The target is a bacterial ATPase, possibly a single domain of it.

Target sequence: MATTSDTSVRREVVVNAPVERAFAVFTERFDTWWPRDFQIAERPAQVFVMEPRAGGRWYERAADGTECEWGEVLAWEPPSRLLLAWRISASWQYDPGLLTEVDVRFTDAGDGRTRVVLEHRGLEQYGAEAGRMTGTFGSDGGWSRVLAGYAAVVSR

Starting nanobody, numbered sequentially along the chain: EVQLVESGGGLVQAGGSLRLSCAASGSISSSAKMRWYRQAPGKQRELVASINSGGTTYYVDSVKGRFTISRDNAENTLYLQMNSLKPEDTAVYYCWDLYIDNDYGAYWGQGTQVTVSS

The two are predicted to dock like this:
């Protein structure tokens, strides 16, 4: 049953891997599947990082060590749940006062498969931009594109 | 929906020059960031250069001093001037454009081939 908020985006994929692997690839192998053109800073990102703990950072790092924050890990509950703060403004800049949440849940789908459900919530925090941002994250180039890249890596 | 079309690629001898163009269907005066990427056969696509709306540029180390990114808002075109070309510059070059107002999103061109012979 879907939440009826106009300010959230929900997407799901079923991947051919058990829940532990689906979670590990999503988190520990984050850098291998996140779209490179989605880097936030001007300086080329060398690596995208998701720290494996509640209170951990979610960010990018350039070869010279310069970092650009994206947000934090709000909940770390392997193998079943990851909750992230996404603090990137509509102008594609880090804003520590902006809080939106990406809730990712991993459940057994049988036959060695996992259902991965991603819900990006709190998009009303974008204010006047909320409708546009909800549309963007919900478009083919938004979370659908991101999850397709993830699913491709999991299936290798 | 914004369309990007690259041109200006081709075959050139090492030490030569090429200028790539990227024509945008949307107004690039509304672009927040524009970038050139390249992809050599069997390799990952890599960032080459970027320019933001304020004119600030960035280049990867391998092209600094040889490549210049620029934009012409009146012609709705992004450029990459490539001088002192080397065989390792051989790749398909792609234009990338980010809009944060109208037509929000990131857009890719289809690419133009650059081949540098020794």
């Amino acid at each position: 049953m879907a939440t009826t908020s106009d300010t959230s985006v929900r997407r799901e994929v079923v991947v051919n891997a058990p829940v532990e692997r689906a979670f590990a690839v999503f988190t520990e192998r984050f850098d291998t599947w996140w779209p490179r053109d989605f880097q936030i800073a001007e300086r080329p990102a060398q690596v995208f990082v998701m720290e494996p703990r509640a209170g951990g950072r979610w960010y990018e790092r350039a070869a010279d060590g310069t970092e650009c924050e994206w947000g934090e890990v709000l909940a770390w509950e392997p193998p079943s749940r990851l909750l992230l703060a996404w603090r990137i403004s509509a102008s594609w800049q880090y804003d520590p006062g902006l809080l939106t949440e990406v809730d990712v849940r991993f459940t057994d789908a049988g036959d060695g498969r996992t259902r991965v459900v991603l819900e990006h919530r709190g998009l009303e925090q974008y204010g006047a931009e909320a409708g546009r941002m909800t549309g963007t994250f919900g478009s083919d180039g938004g979370w659908s594109r991101v999850l397709a890249g993830y699913a491709a890596v999991v299936s290798r | 929906e914004v369309q990007l079309v690259e041109s200006g690629g081709g075959l050139v001898q090492a030490g030569g020059s090429l200028r790539l163009s990227c024509a945008a269907s949307g107004s690039i005066s509304s672009s927040a960031k524009m970038r050139w990427y390249r992809q050599a056969p069997g390799k990952q696509r890599e960032l080459v250069a970027s320019i933001n709306s304020g004119g600030t540029t960035y280049y990867v180390d391998s092209v600094k001093g040889r490549f210049t990114i620029s934009r012409d808002n009146a012609e709705n075109t992004l450029y990459l001037q490539m001088n002192s070309l080397k065989p390792e510059d051989t790749a398909v070059y792609y234009c990338w454009d980010l809009y944060i107002d109208n037509d929000y999103g990131a857009y890719w061109g289809q690419g133009t081939q650059v081949t540098v012979s020794s």

Nothing was measured in an assay; every structure and every effect on binding here is a model's prediction.

The first mutant was Y58V/L98K. The binder's Y58, in CDR2, lay against target R43 and P44, and its L98, in CDR3, against target W92. The predicted outcome was a loss, and the starting design remained the current lead. No reliable pose emerged. Shrinking one packing residue and putting a charge on the other could each have contributed.

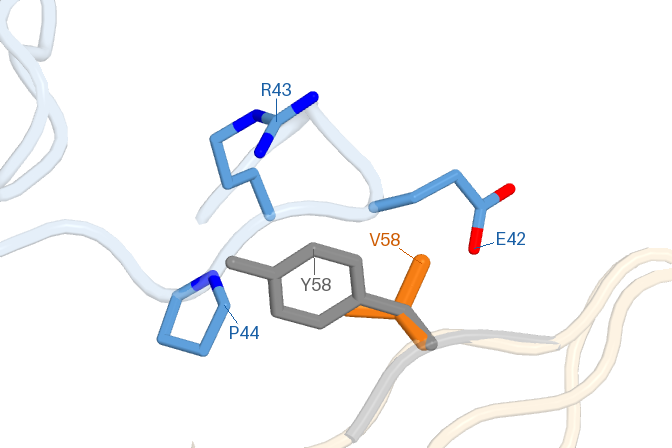
Y58V overlaid on the earlier pose near E42, R43 and P44, with the old side chain gray, the new one orange and target residues blue. Each close-up shows one of several predicted models, with close polar atoms joined by dashes; the text counts only contacts that most of the models share.

I100E changed a CDR3 isoleucine that rested on target S91. The call on predicted binding was favorable, and the change was kept. In a shifted pose, E100 formed a salt bridge with target R132, hydrogen-bonded to W92, and packed against both and T136. Binder Y104 left target A90 and M133 and picked up G135. A carboxylate probably suited this spot because it could satisfy polar partners that isoleucine could not.

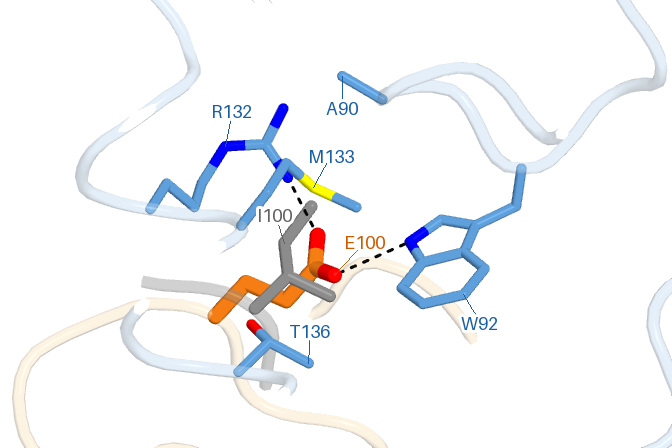
I100E with target W92, R132 and T136, the old binder overlaid on the new pose.

S30Y/I51R altered a CDR1 and a CDR2 residue, neither in steady contact with the target. With both in place, the binder was predicted to outperform the current lead by a wide margin, and replaced it. Y30 lay against target R132, as aromatic rings often do with arginine. R51 hydrogen-bonded through its backbone to target E42, which binder S50 now also engaged. Both patches apparently gained support, but the credit could not be divided.

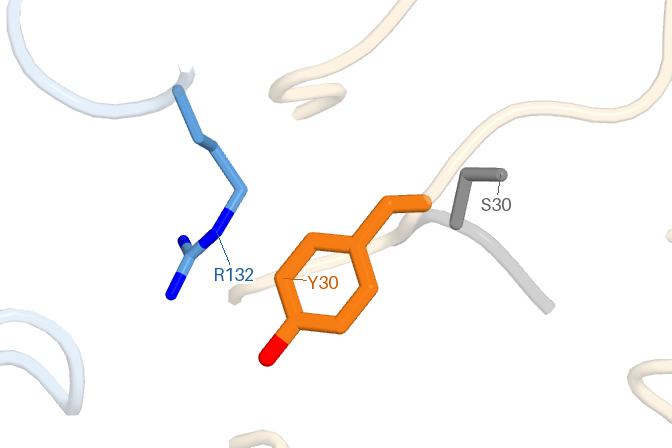
S30Y beside target R132.

S50H/E100M replaced the serine hydrogen-bonded to target E42 and the glutamate engaging target W92, R132 and T136. The computed outcome was a large loss, and the model could not place the binder with confidence. Methionine cannot form a salt bridge, and histidine may have been too bulky beside E42.

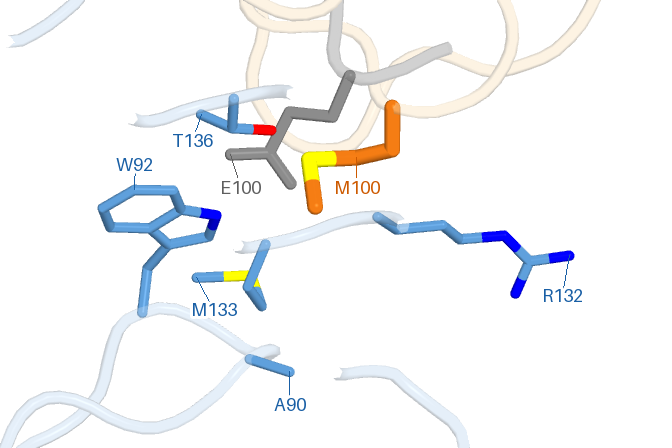
E100M among target W92, R132, M133 and T136.

D101G/Y104F changed two CDR3 residues: D101 had no stable partner, while Y104 lay on target G135, T136 and S139. The predicted effect was neutral, and the pair was set aside. G101 made a backbone hydrogen bond to target T136, and F104 settled among F38, W92, T136, G141 and G142. Binder R35, however, lost its hydrogen bonds to the backbone of target D37 and Q39, so gains and losses may have cancelled.

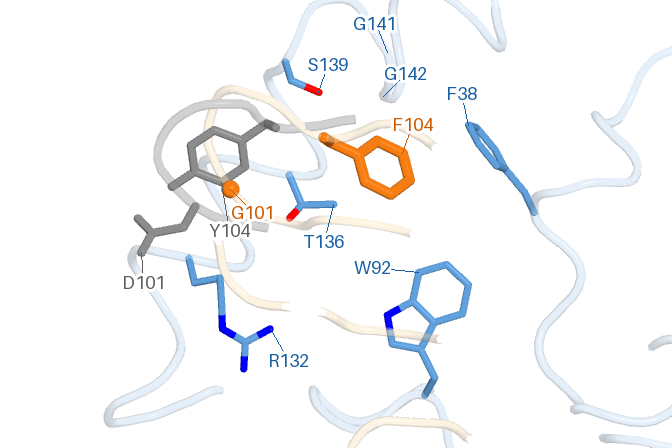
Y104F and D101G near target F38, W92, T136 and G141.

R35I/T56H replaced that backbone-binding CDR1 arginine and a CDR2 threonine resting on target E42. This mutant was predicted to fall far short of the current lead, and had no dependable pose. Isoleucine lacks arginine's reach and hydrogen-bond donors, though crowding by histidine near E42 was equally possible.

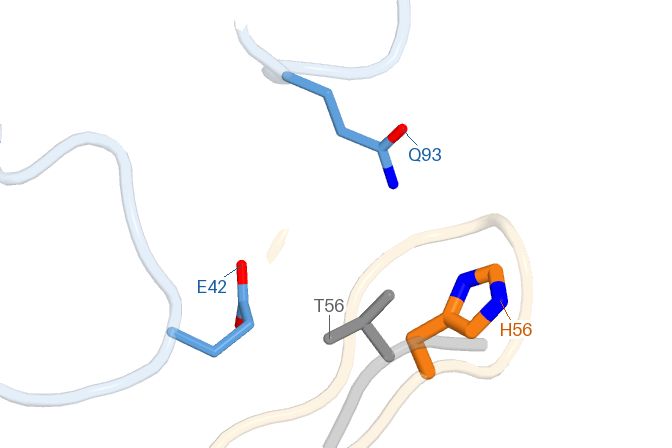
T56H overlaid on the earlier pose beside target E42 and Q93.

In A32V/Y104I, the CDR1 alanine had only grazed target W92, and the tyrosine had covered target G135, T136 and S139. The outcome for modelled binding was a large loss. Both new residues kept the same partners, so the contacts did not explain it. Branched side chains may have fitted these positions less well.

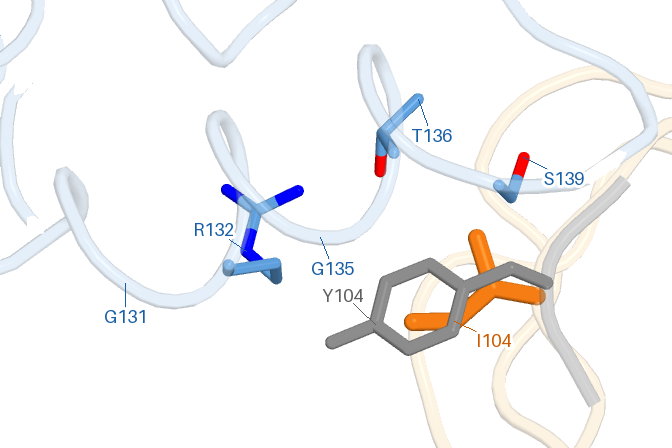
Y104I against target G135, T136 and S139.

G54A/D101G/Y104F/A106V combined the earlier CDR3 pair with changes at G54, a CDR2 residue without a steady contact, and A106, a CDR3 residue that brushed target D37, F38 and R145. The computed call was favorable, and all four were carried forward. G101 and F104 repeated their earlier contacts, and R35 again lost its backbone bonds. V106 packed on target D37, A54 lightly touched S91 and Q93, and binder K33 bonded to the backbone of target Q39 and A41. Since D101G/Y104F alone had been neutral, G54A, A106V or both probably tipped the balance, perhaps by filling small gaps.

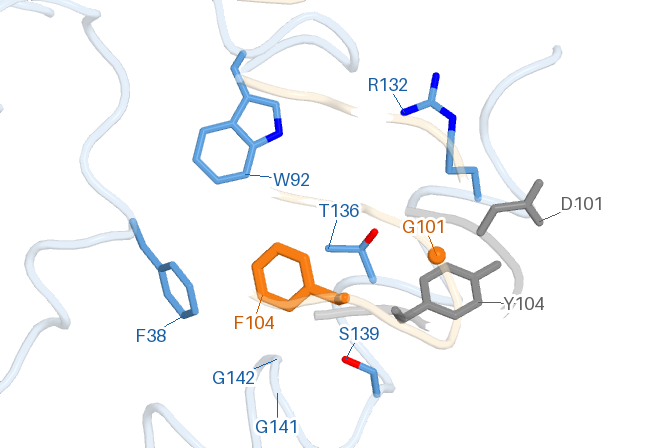
Y104F and D101G with target F38, W92, T136 and G142.

Y58E/N102S exchanged the tyrosine lying across target E42, R43 and P44, and a CDR3 asparagine that skimmed target G135 and S139. The binder was predicted to underperform the current lead. E58 formed a salt bridge with R43 but gave up P44, while S102 stayed peripheral. The new charge pair may not have repaid the lost ring, or N102 may have helped shape its loop.

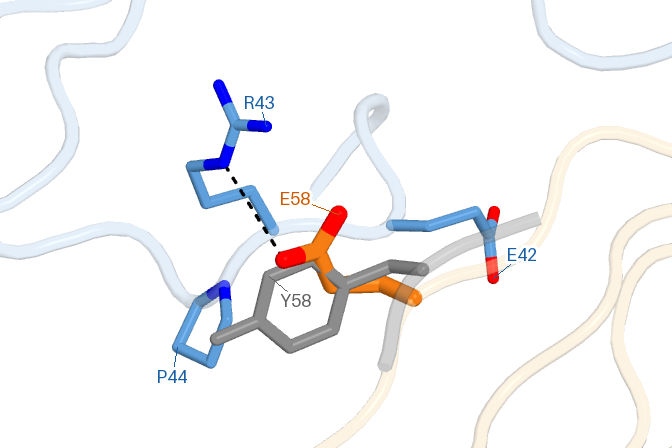
Y58E beside target E42, R43 and P44.

Y30F/Y58F/F104A/V106I altered the binder residues packed against target R132, the E42 to P44 loop, the F38/W92 patch and D37, respectively. The predicted result was a large loss. The pose moved: F30 left R132, F58 kept the tyrosine's partners, I106 turned to F38, and A104 made only glancing contact. Removing the ring at 104 was a plausible cause, although it was not isolated.

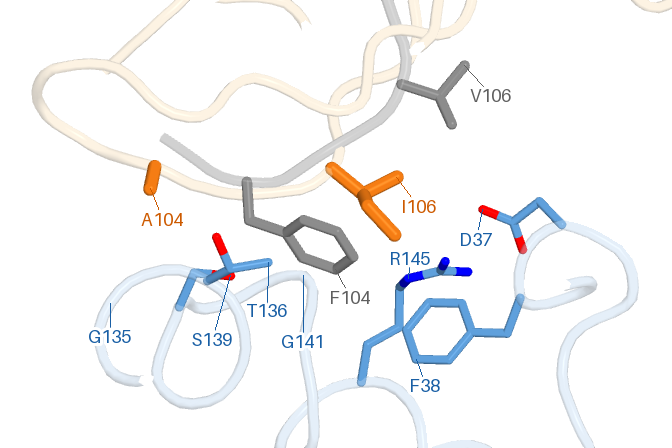
F104A and V106I near target D37, F38, T136 and S139.

S50Y/F104D replaced the serine bonded to target E42 and the phenylalanine nestled against target F38 and W92. The call on modelled binding was strongly unfavorable, with no trustworthy pose. Tyrosine probably crowded E42, and aspartate would have been costly to bury among aromatic rings.

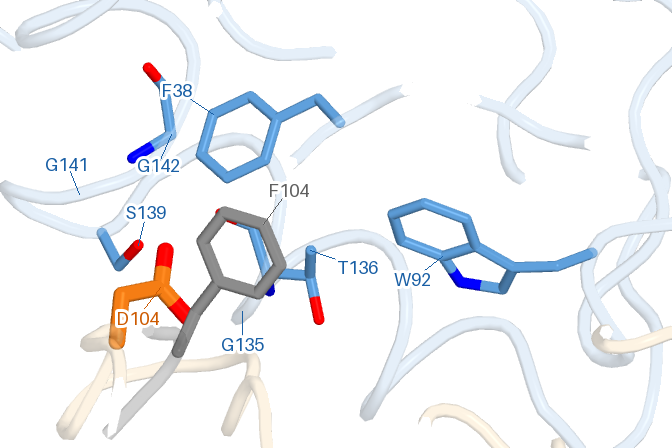
F104D overlaid on the earlier pose near target F38, W92 and T136.

In Y30I/R35L/G101L/F104L, Y30 had rested on target R132, R35 had just reached Q39 and A41, G101 had bonded to T136, and F104 had occupied the F38/W92 patch. The mutant was predicted to trail the current lead by far and found no convincing placement. Aliphatic side chains apparently could not stand in for this mix of rings, charge and backbone flexibility.

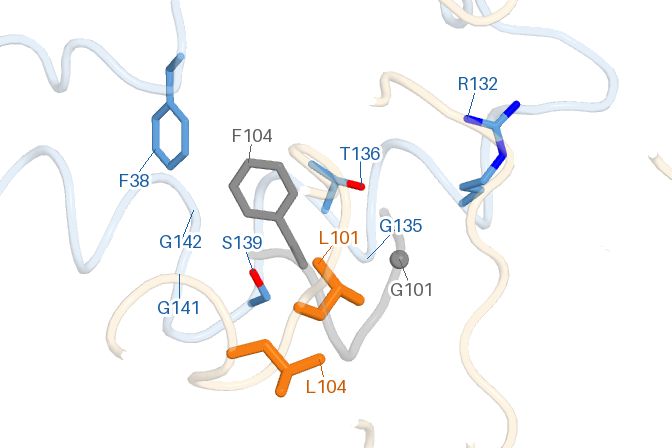
F104L and G101L overlaid on the earlier pose near target F38, R132 and T136.

E100Y/F104Y changed the glutamate paired with target R132 and W92, and added a hydroxyl to the ring beside target F38 and W92. The computed outcome was a large loss. Y100 still touched R132 and T136, but without the salt bridge or the hydrogen bond to W92, and Y104 no longer reached F38 or W92. Tyrosine at 104 had been tolerated earlier, which made the missing carboxylate the likelier cause.

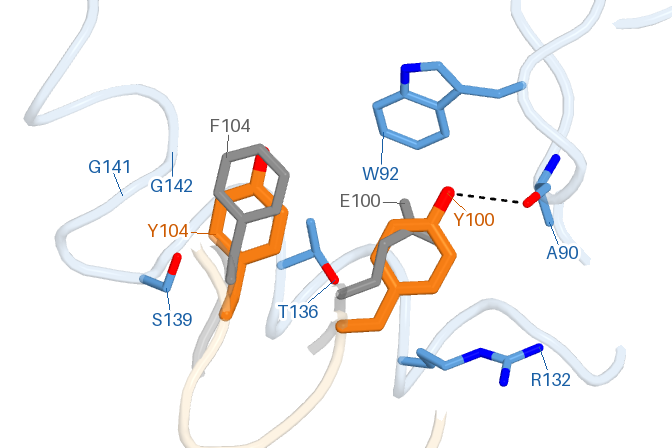
F104Y and E100Y with target W92, R132, T136 and S139.

Y58D/G101H replaced the tyrosine on target E42, R43 and P44 and the glycine bonded to target T136. The predicted effect was favorable, and this became the current lead. D58 formed a salt bridge with R43, while H101 had no steady partner. The pose shifted, restoring binder R35's backbone bonds and bringing framework Y37 onto target D37, while binder Y30 left R132. E58 had made the same salt bridge in a less successful mutant, so aspartate's shorter reach or the reseating of the binder may have mattered more than charge alone.

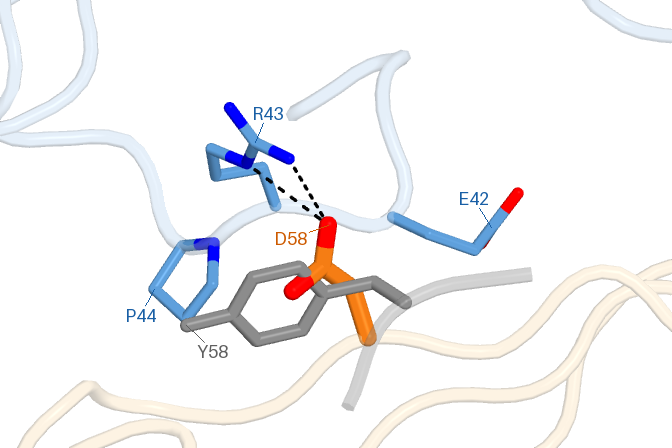
Y58D beside target E42, R43 and P44.

S50M/E100Y replaced the serine bonded to the backbone of target E42 and the glutamate engaging target W92, R132 and T136. The binder was predicted to do far worse than the current lead, and its position was unresolved. Added bulk at 50 and lost charge at 100 were both plausible causes.

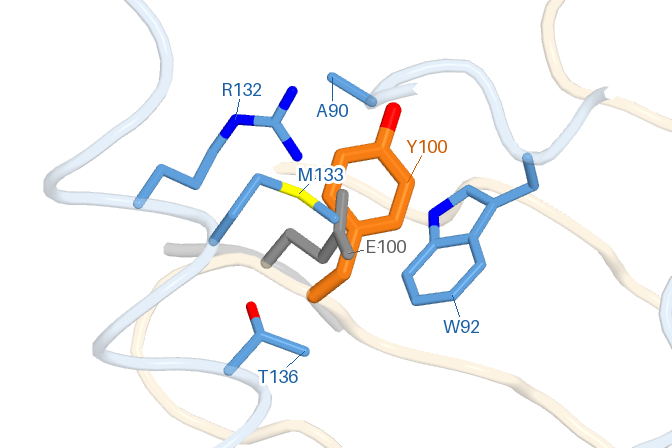
E100Y among target W92, R132, M133 and T136.

S50L/D58G changed the same serine beside target E42 and the aspartate paired with target R43. The predicted outcome was a large loss, again without a credible pose. Leucine probably fitted poorly against the loop, and glycine offered R43 no partner.

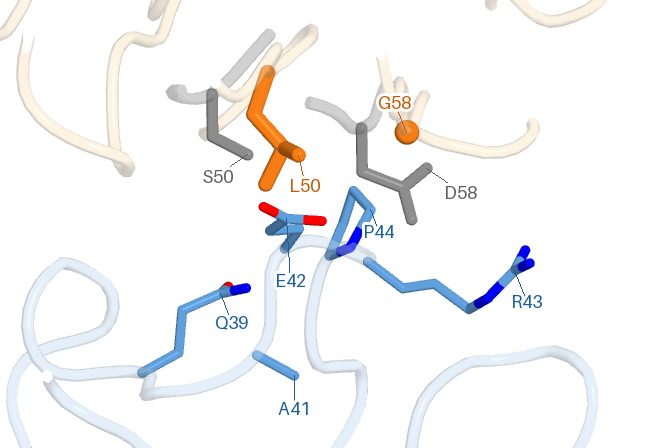
S50L and D58G near target Q39, E42, R43 and P44.

The best design overall was the Y58D/G101H mutant, which carried S30Y/I51R/G54A/Y58D/I100E/D101H/Y104F/A106V relative to the start. It was predicted to bind far better than the starting nanobody, with a confidently modelled interface.

Final sequence: EVQLVESGGGLVQAGGSLRLSCAASGSISYSAKMRWYRQAPGKQRELVASRNSAGTTDYVDSVKGRFTISRDNAENTLYLQMNSLKPEDTAVYYCWDLYEHNDFGVYWGQGTQVTVSS

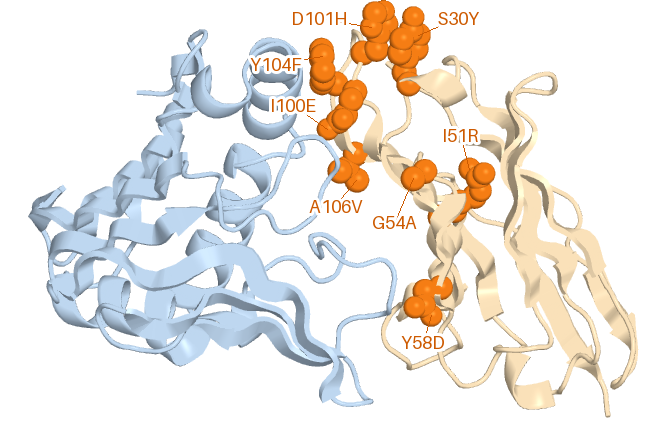
The final complex, with the target pale blue, the binder pale orange and side chains that differ from the start as orange spheres.

Against this target, the predictions favored complementary charges supported by packing. The clearest preference was for glutamate at binder position 100, meeting target R132, W92 and T136, with binder L98 also on W92 and an aromatic ring at 104 against the helix bearing T136. Along the target's D37 to P44 loop, they favored binder K33 opposite E42, R35 donating hydrogen bonds to the backbone, a small polar serine at 50, and aspartate at 58 opposite R43. Binder W96, Y37 and W108 surrounded target D37, and L47 covered P44.

The predictions disfavored larger residues at 50, uncharged replacements for E100, aliphatic residues at 35, and non-aromatic residues at 104. Each of these came alongside other changes, so they are recurring patterns rather than isolated effects.